The starting design is a nanobody modelled against the small subunit of an actinomycete 3-phenylpropionate/cinnamic acid dioxygenase. All structures and binding effects here are computed predictions rather than laboratory measurements.

Target sequence: MPLSTADRLAIHELISLHGHLADDRRHDDLAELLTEDAAYDVSDFGLGTVRGLPALTDLFRTAPGDQPRGHHVTNVIVTEEPGLDDVARVRSKGIAVMADGRADTVGYDDEVVRTPAGWRIRRRKVVARS

Starting nanobody: QVQLQESGGGLVQAGGSLRLSCAASERTSSIKTVGWFRQAPGREREFLAQIRLSDGKGYYAESVKDRTTISRDNAKNTVYLEMNNLNADDTGIYFCAASKSGIVIFRAQYSYWGQGTQVTVSS

Folding the sequences together gives this model.
């Protein structure tokens, strides 16, 4: 079943929301981004897979300092999951821009799901780029 | 500016252990995370472990987690890496790095790097 145009727009906004939450230090609002049981695979970065909103909130509670000046998401591709109306795959790129002008990039491979409250990320793999 | 100095490298027998130290300059209070990396000859730099300084929680690369411990000594402004059961694949230059961020996903967030200490594992 095809995703509607509204669904695709909502998914694009969802993917962008992470950057706003990170930049605004809104770690208590992760339920707007993630499912309660979300899995965040950061094993390429030595953090393993972090599961559940409590653990993910702890992970994202960061002191100021070397935090990127901006977290940006680009190159968003939404792919339908065959036979499933409530699941989609999303591939995107994350770009961190540091206060001193350095930049770094990662890939995101996501599974997003429709919930009563809207689309949410259920699984995310953060892919290192060498 | 934070200065990091690794020590404790050298020649180690296979099956043995290493204990490396990462001493920080007097301004360590702004540092939130310290990580350890290594670079084997002809290989890219590899993440080993990181420690969140606020609570001492360690995070480990899956490949080494069963034989590796990262720890801190607040009184000495020093972070330690211990690794047991060494083999030839553990040979390389070991680096410590530091970040003012409590979450380090982007490698660019490690803004301070030591010069490295050589570890050579012999049979």
């Amino acid at each position: 079943m095809p995703l509607s145009t509204a669904d695709r727009l909502a998914i694009h906004e969802l993917i962008s929301l992470h950057g706003h939450l990170a930049d605004d230090r809104r770690h208590d609002d992760l339920a707007e981004l993630l499912t309660e049981d979300a899995a965040y695979d950061v094993s390429d970065f030595g953090l393993g897979t972090v599961r559940g909103l409590p653990a993910l909130t702890d992970l994202f509670r960061t002191a100021p300092g070397d935090q990127p000046r901006g977290h940006h998401v680009t190159n968003v591709i939404v792919t339908e999951e065959p036979g499933l109306d409530d699941v989609a795959r999303v591939r995107s790129k994350g770009i961190a821009v540091m206060a001193d002008g350095r930049a770094d990039t990662v890939g995101y491979d996501d599974e997003v799901v429709r919930t009563p409250a809207g689309w949410r990320i259920r699984r995310r793999k953060v892919v290192a780029r060498s | 500016q934070v200065q990091l100095q690794e020590s404790g490298g050298g020649l180690v027998q296979a099956g043995g252990s290493l204990r490396l130290s990462c001493a920080a300059s007097e301004r360590t209070s702004s540092i939130k995370t310290v990580g350890w990396f290594r670079q084997a000859p002809g290989r890219e730099r590899e993440f080993l472990a990181q420690i969140r300084l606020s609570d001492g929680k360690g995070y480990y690369a899956e490949s080494v987690k069963d034989r590796t411990t990262i720890s801190r000594d607040n009184a000495k402004n020093t972070v330690y890496l211990e690794m047991n059961n060494l083999n030839a694949d553990d040979t390389g230059i070991y680096f410590c790095a530091a970040s003012k961020s409590g979450i380090v996903i982007f490698r660019a967030q490690y803004s301070y790097w030591g010069q490295g200490t050589q570890v050579t594992v012999s049979s």

Numbering runs sequentially along each chain and follows no antibody scheme. The binder's CDR3 makes most of the contacts: Lys100 and Ser101 meet the target loop around Asp66, while Phe106 through Gln109 lie against the target strands carrying Met98 and Asp104. Binder Phe47, Gln50 and Tyr59 cover a second target loop, from Phe45 to Leu47. Each round mutates the best nanobody so far, called the template.

## Round 1: positions 99 and 101

Q: Does predicted binding rise after Ser99→Leu and Ser101→Thr?

A: No, it falls. Binder Ser99 only grazes target Asp66, while Ser101 hydrogen-bonds to target Gln67. Larger side chains may crowd this loop, but the mutant cannot be placed reliably, and neither mutation can be blamed alone.

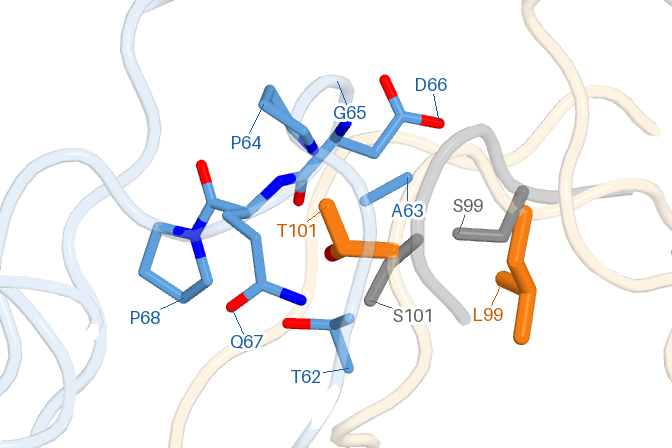
Ser99→Leu and Ser101→Thr overlaid on the template's pose near target Asp66 and Gln67, with old side chains gray, new ones orange and target residues blue. These views use one predicted model apiece and draw its polar contacts as dashes; some don't hold up in repeat predictions, and the text doesn't count them.

## Round 2: position 106

Q: What does Phe106→Asn do to predicted affinity?

A: It lowers it. The phenyl ring rests on target Ala96, Asp104 and Val106. Asparagine offers less nonpolar surface, which may matter in this template, though its own placement is uncertain.

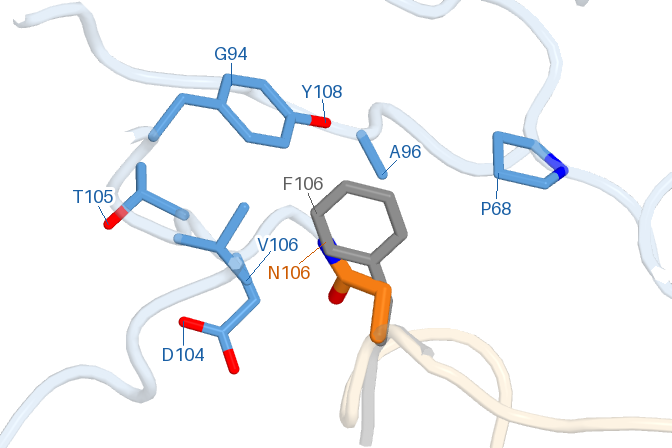
Phe106→Asn beside target Ala96, Asp104 and Val106.

## Round 3: position 106

Q: What happens to modelled binding with Phe106→Pro?

A: It weakens, and no dependable pose emerges. Proline removes the aromatic ring from the target strands, restricts the backbone and lacks an amide hydrogen, any of which could hurt here.

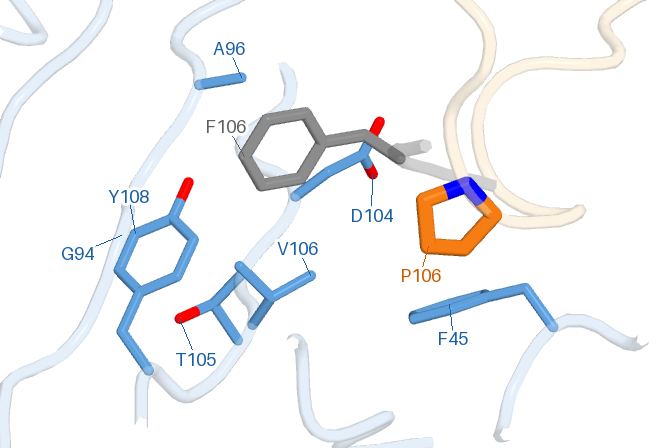
Phe106→Pro beside target Ala96, Asp104 and Val106.

## Round 4: position 108

Q: Which way does computed affinity move with Ala108→Asp?

A: Downward. Binder Ala108 touches target Met98, and its backbone hydrogen-bonds to target Arg102 and Asp104. The mutant's pose is unresolved, but a carboxylate probably sits poorly between a methionine and another acid.

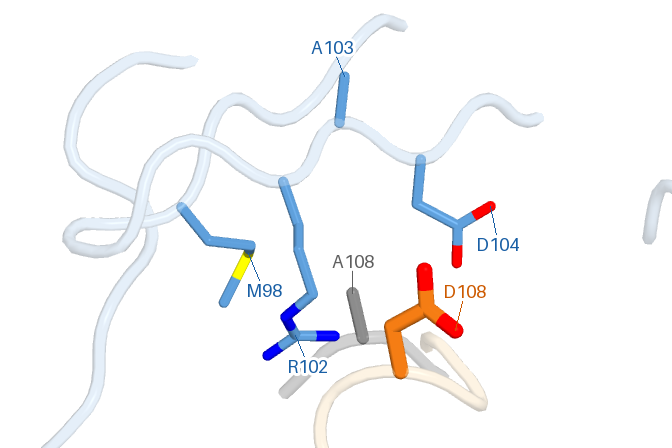
Ala108→Asp near target Met98, Arg102 and Asp104.

## Round 5: position 106

Q: Is predicted binding gained or reduced with Phe106→Tyr?

A: Neither; it is about the same. Tyrosine keeps the ring's contacts, reaches target Pro68 and His71, and hydrogen-bonds to target Tyr108. Other contacts form elsewhere, while binder Ile103 leaves target Leu59. The additions bring no net benefit, so the template stays.

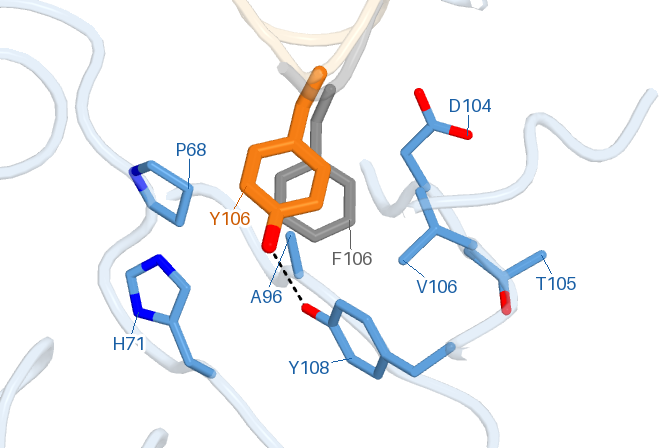
Phe106→Tyr among target Pro68, His71 and Tyr108.

## Round 6: position 108

Q: Verdict on Ala108→Gln?

A: Predicted to be detrimental, with no trustworthy pose. Since neutral glutamine fares badly just as aspartate does, size is a plausible shared cause: alanine may let the binder backbone approach target Arg102 and Asp104.

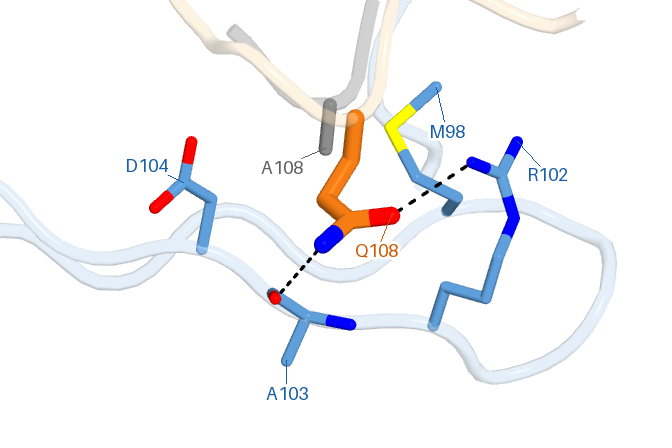
Ala108→Gln near target Met98, Arg102 and Asp104.

## Round 7: positions 98 and 111

Q: Does predicted binding rise after Ala98→Gln and Ser111→Gln?

A: Yes, it rises, and both mutations enter the template. Binder Ala98 brushes target Asp66, whereas Gln98 has no lasting target contact. Binder Gln111 trades serine's hydrogen bonds to target Asp66 and Arg102 for packing against that arginine.

Elsewhere, binder Gly102 gains a backbone hydrogen bond with target Pro64, and binder Ala108 settles against target Arg102 and Ala103, although binder Ile103 loses target Leu59. CDR3 appears to reseat, with neither mutation's share isolated.

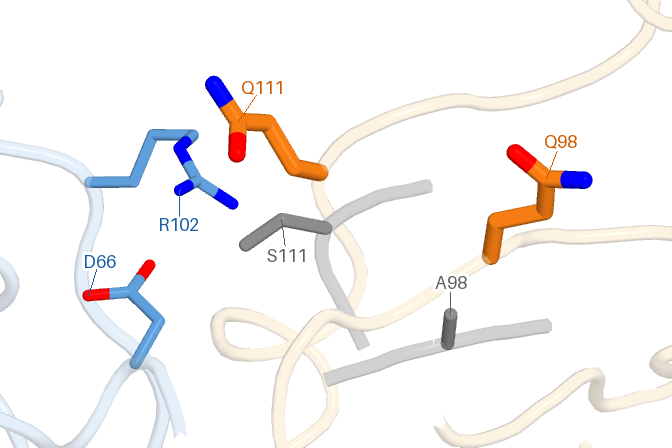
Ala98→Gln and Ser111→Gln with target Asp66 and Arg102.

## Round 8: position 106

Q: What does Phe106→Asn do to this template's predicted affinity?

A: It raises it greatly, and Asn106 is carried forward. Asparagine gives up target Val106, stays against target Ala96 and Asp104, and hydrogen-bonds to the latter's backbone. Binder Arg107 and Ala108 lose their backbone bonds to that aspartate, but Arg107 now packs against it. Binder Lys100 leans on target Asp66, and binder Ile103 regains target Leu59.

The same mutation is harmful in round 2, so its effect depends on one or both new glutamines. Perhaps the reseated loop positions the small amide to bond with the strand.

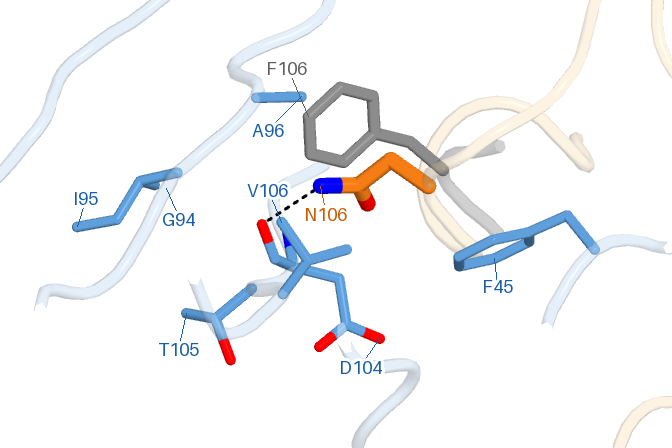
Phe106→Asn beside target Ala96, Asp104 and Val106.

## Round 9: position 103

Q: What happens to modelled binding with Ile103→Val?

A: Very little, and the template keeps isoleucine. Both side chains touch target Leu59 and Ala63, suggesting that this nonpolar patch tolerates one carbon fewer.

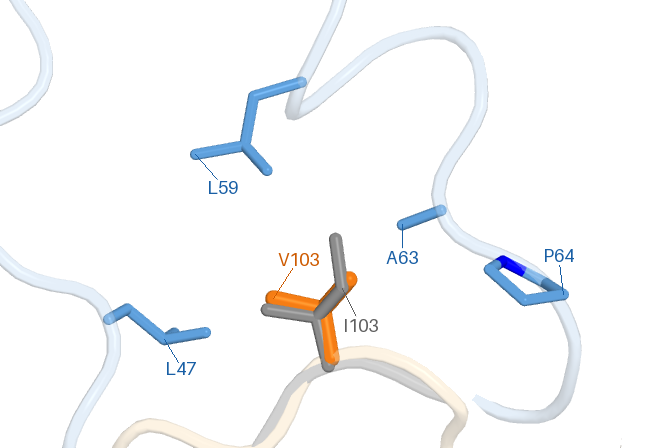
Ile103→Val next to target Leu59 and Ala63.

## Round 10: positions 106 and 107

Q: Which way does computed affinity move with Asn106→Phe and Arg107→Met?

A: Sharply downward. Target Asp104 loses both asparagine's hydrogen bond and arginine's salt bridge, and binder Lys32 and Lys100 release target Gly65 and Asp66. Broader packing by phenylalanine and restored backbone bonds from binder positions 107 and 108 do not compensate. Round 8 already shows phenylalanine to be costly in this setting; methionine's share is unknown.

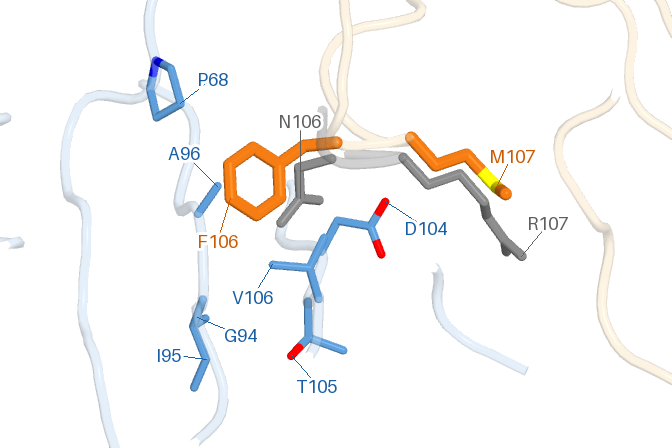
Asn106→Phe and Arg107→Met along target Asp104, Thr105 and Val106.

## Round 11: position 101

Q: Is predicted binding gained or reduced with Ser101→His?

A: Greatly reduced. In this template, the serine hydrogen-bonds to the backbone of target Asp66. The mutant has no reliable placement, but an imidazole ring is probably too bulky to replace that small hydroxyl.

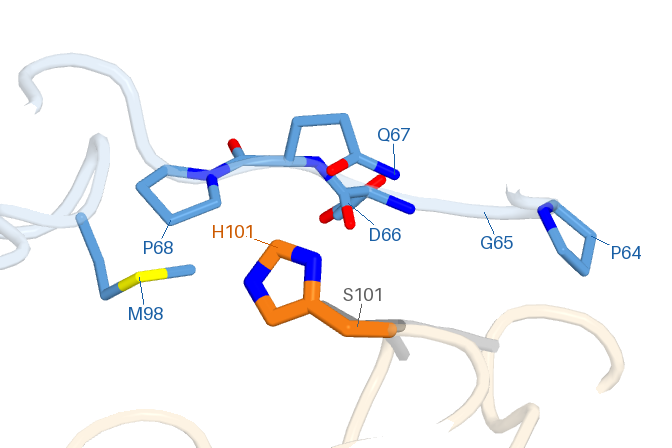
Ser101→His overlaid on the template's pose near target Gly65, Asp66 and Gln67.

## Round 12: position 106

Q: Verdict on Asn106→Asp?

A: Strongly detrimental in the prediction, with the pose left uncertain. Aspartate has nearly asparagine's shape, but its side chain cannot donate a hydrogen bond to the backbone of target Asp104, and it brings like charges together. Both effects could contribute.

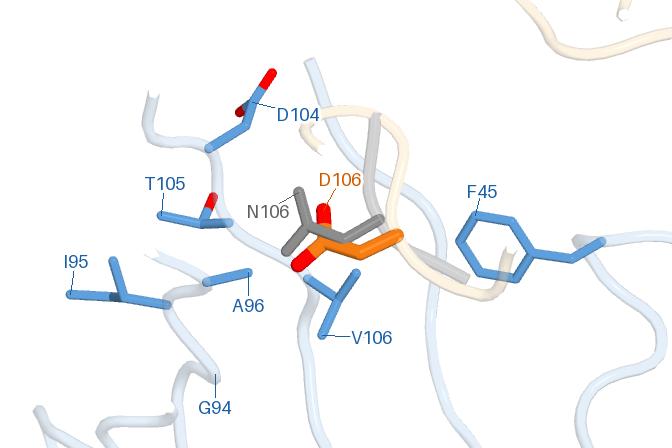
Asn106→Asp overlaid on the template's pose beside target Ala96 and Asp104.

## Round 13: position 109

Q: Does predicted binding rise after Gln109→Ile?

A: No, it falls steeply. The glutamine lies against target Pro68 and Met98. Although both are nonpolar, isoleucine yields no convincing pose, possibly because it branches near the backbone and lacks glutamine's flexible reach.

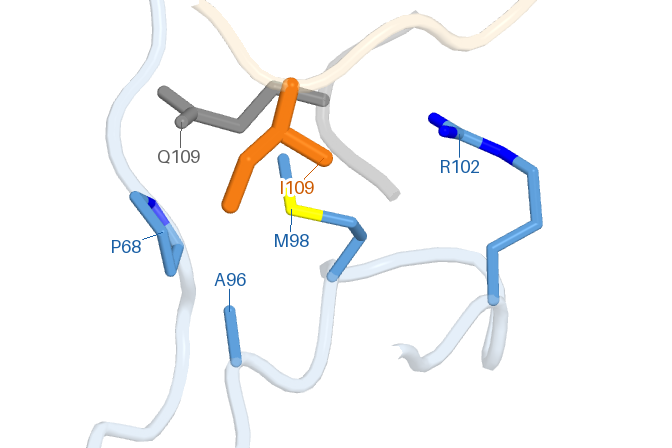
Gln109→Ile overlaid on the template's pose near target Pro68 and Met98.

## Round 14: position 59

Q: What does Tyr59→Phe do to predicted affinity?

A: It raises it, and Phe59 joins the template. Either ring at this CDR2 position covers target Gly46 and Leu47, so the contacts do not explain the gain. Removing the hydroxyl may make the ring easier to bury beside leucine.

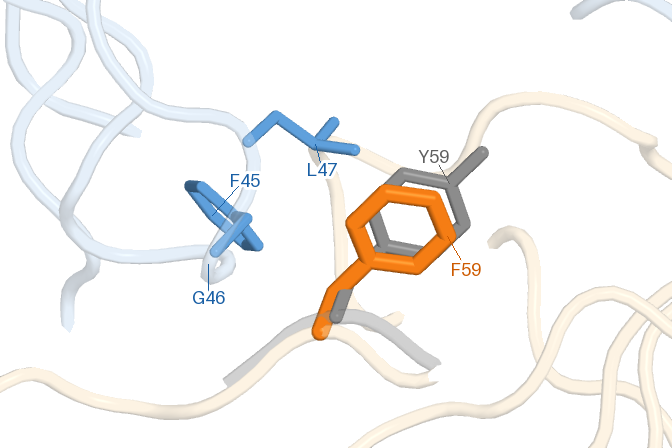
Tyr59→Phe against target Phe45, Gly46 and Leu47.

## Round 15: positions 32 and 103

Q: What happens to modelled binding with Lys32→Tyr and Ile103→Val?

A: It becomes much weaker. In the template, CDR1's Lys32 touches target Gly65, and binder Ile103 meets target Leu59 and Ala63; the mutant's contacts are uncertain. Valine's neutrality in round 9 points toward the bulky tyrosine, though that mutation is not tested alone.

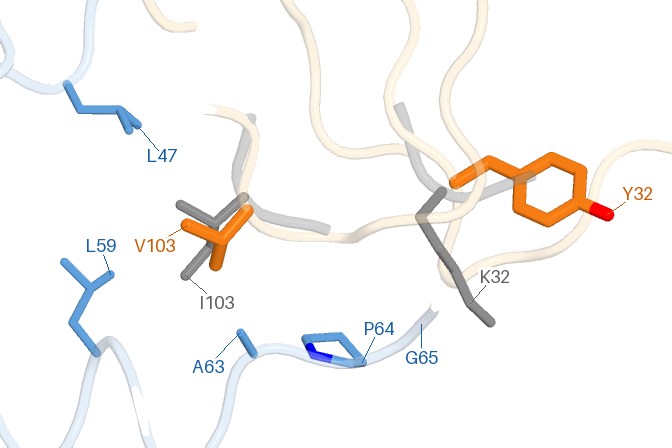
Lys32→Tyr and Ile103→Val overlaid on the template's pose near target Leu59, Ala63 and Gly65.

## Round 16: position 111

Q: Which way does computed affinity move with Gln111→Asp?

A: Far downward. Aspartate replaces glutamine's packing against target Arg102 with a salt bridge, while binder Ile105 loses target Val42. The charge pair may not repay the lost packing and the cost of shedding water, and nearby target Asp100 could repel it.

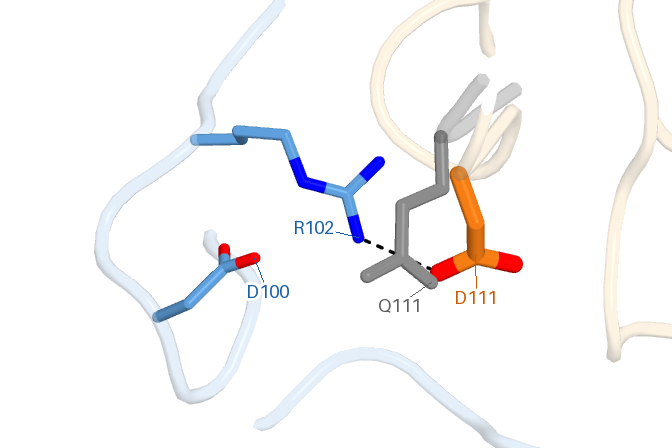
Gln111→Asp near target Asp100 and Arg102.

## What the target wants

The best design is the template from round 14, which carries Tyr59→Phe, Ala98→Gln, Phe106→Asn and Ser111→Gln. It is predicted to bind far better than the start, in a confidently modelled pose.

Final nanobody: QVQLQESGGGLVQAGGSLRLSCAASERTSSIKTVGWFRQAPGREREFLAQIRLSDGKGFYAESVKDRTTISRDNAKNTVYLEMNNLNADDTGIYFCAQSKSGIVINRAQYQYWGQGTQVTVSS

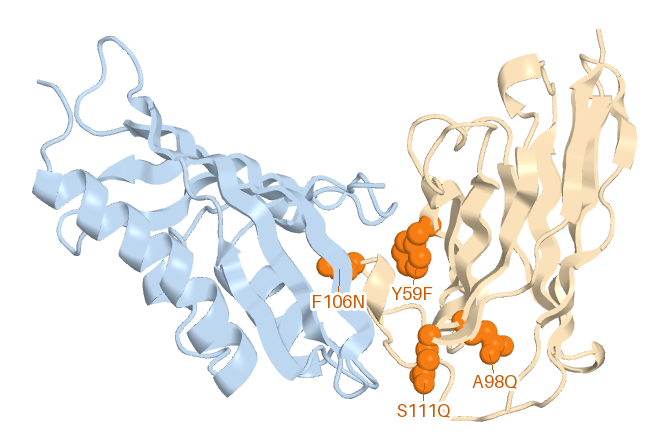
The whole final complex, with the target pale blue, the binder pale orange and side chains that differ from the start as orange spheres.

Along the target strands, the predictions favor an amide at binder position 106, provided the Gln98 and Gln111 pair accompanies it. Binder Asn106 bonds to the backbone of target Asp104, while binder Arg107 pairs with its charge. A small Ala108 and a flexible Gln109 continue this stretch of the binder, and its neutral Gln111 rests on target Arg102.

At the target loop from Pro64 to Asp66, the favored binder keeps Lys32 in contact and hydrogen-bonds through Lys100, a small Ser101 and Gly102. Its nonpolar side chains cover the remaining patches: isoleucine or valine at 103 on target Leu59 and Ala63, Ile105 and Phe47 on target Phe45, and phenylalanine in preference to tyrosine at 59 on target Leu47.

The predictions disfavor aspartate at binder positions 106, 108 and 111, even where it forms a salt bridge. They also argue against added bulk at 101 or 108, proline at 106, isoleucine at 109 and, less certainly, tyrosine at 32.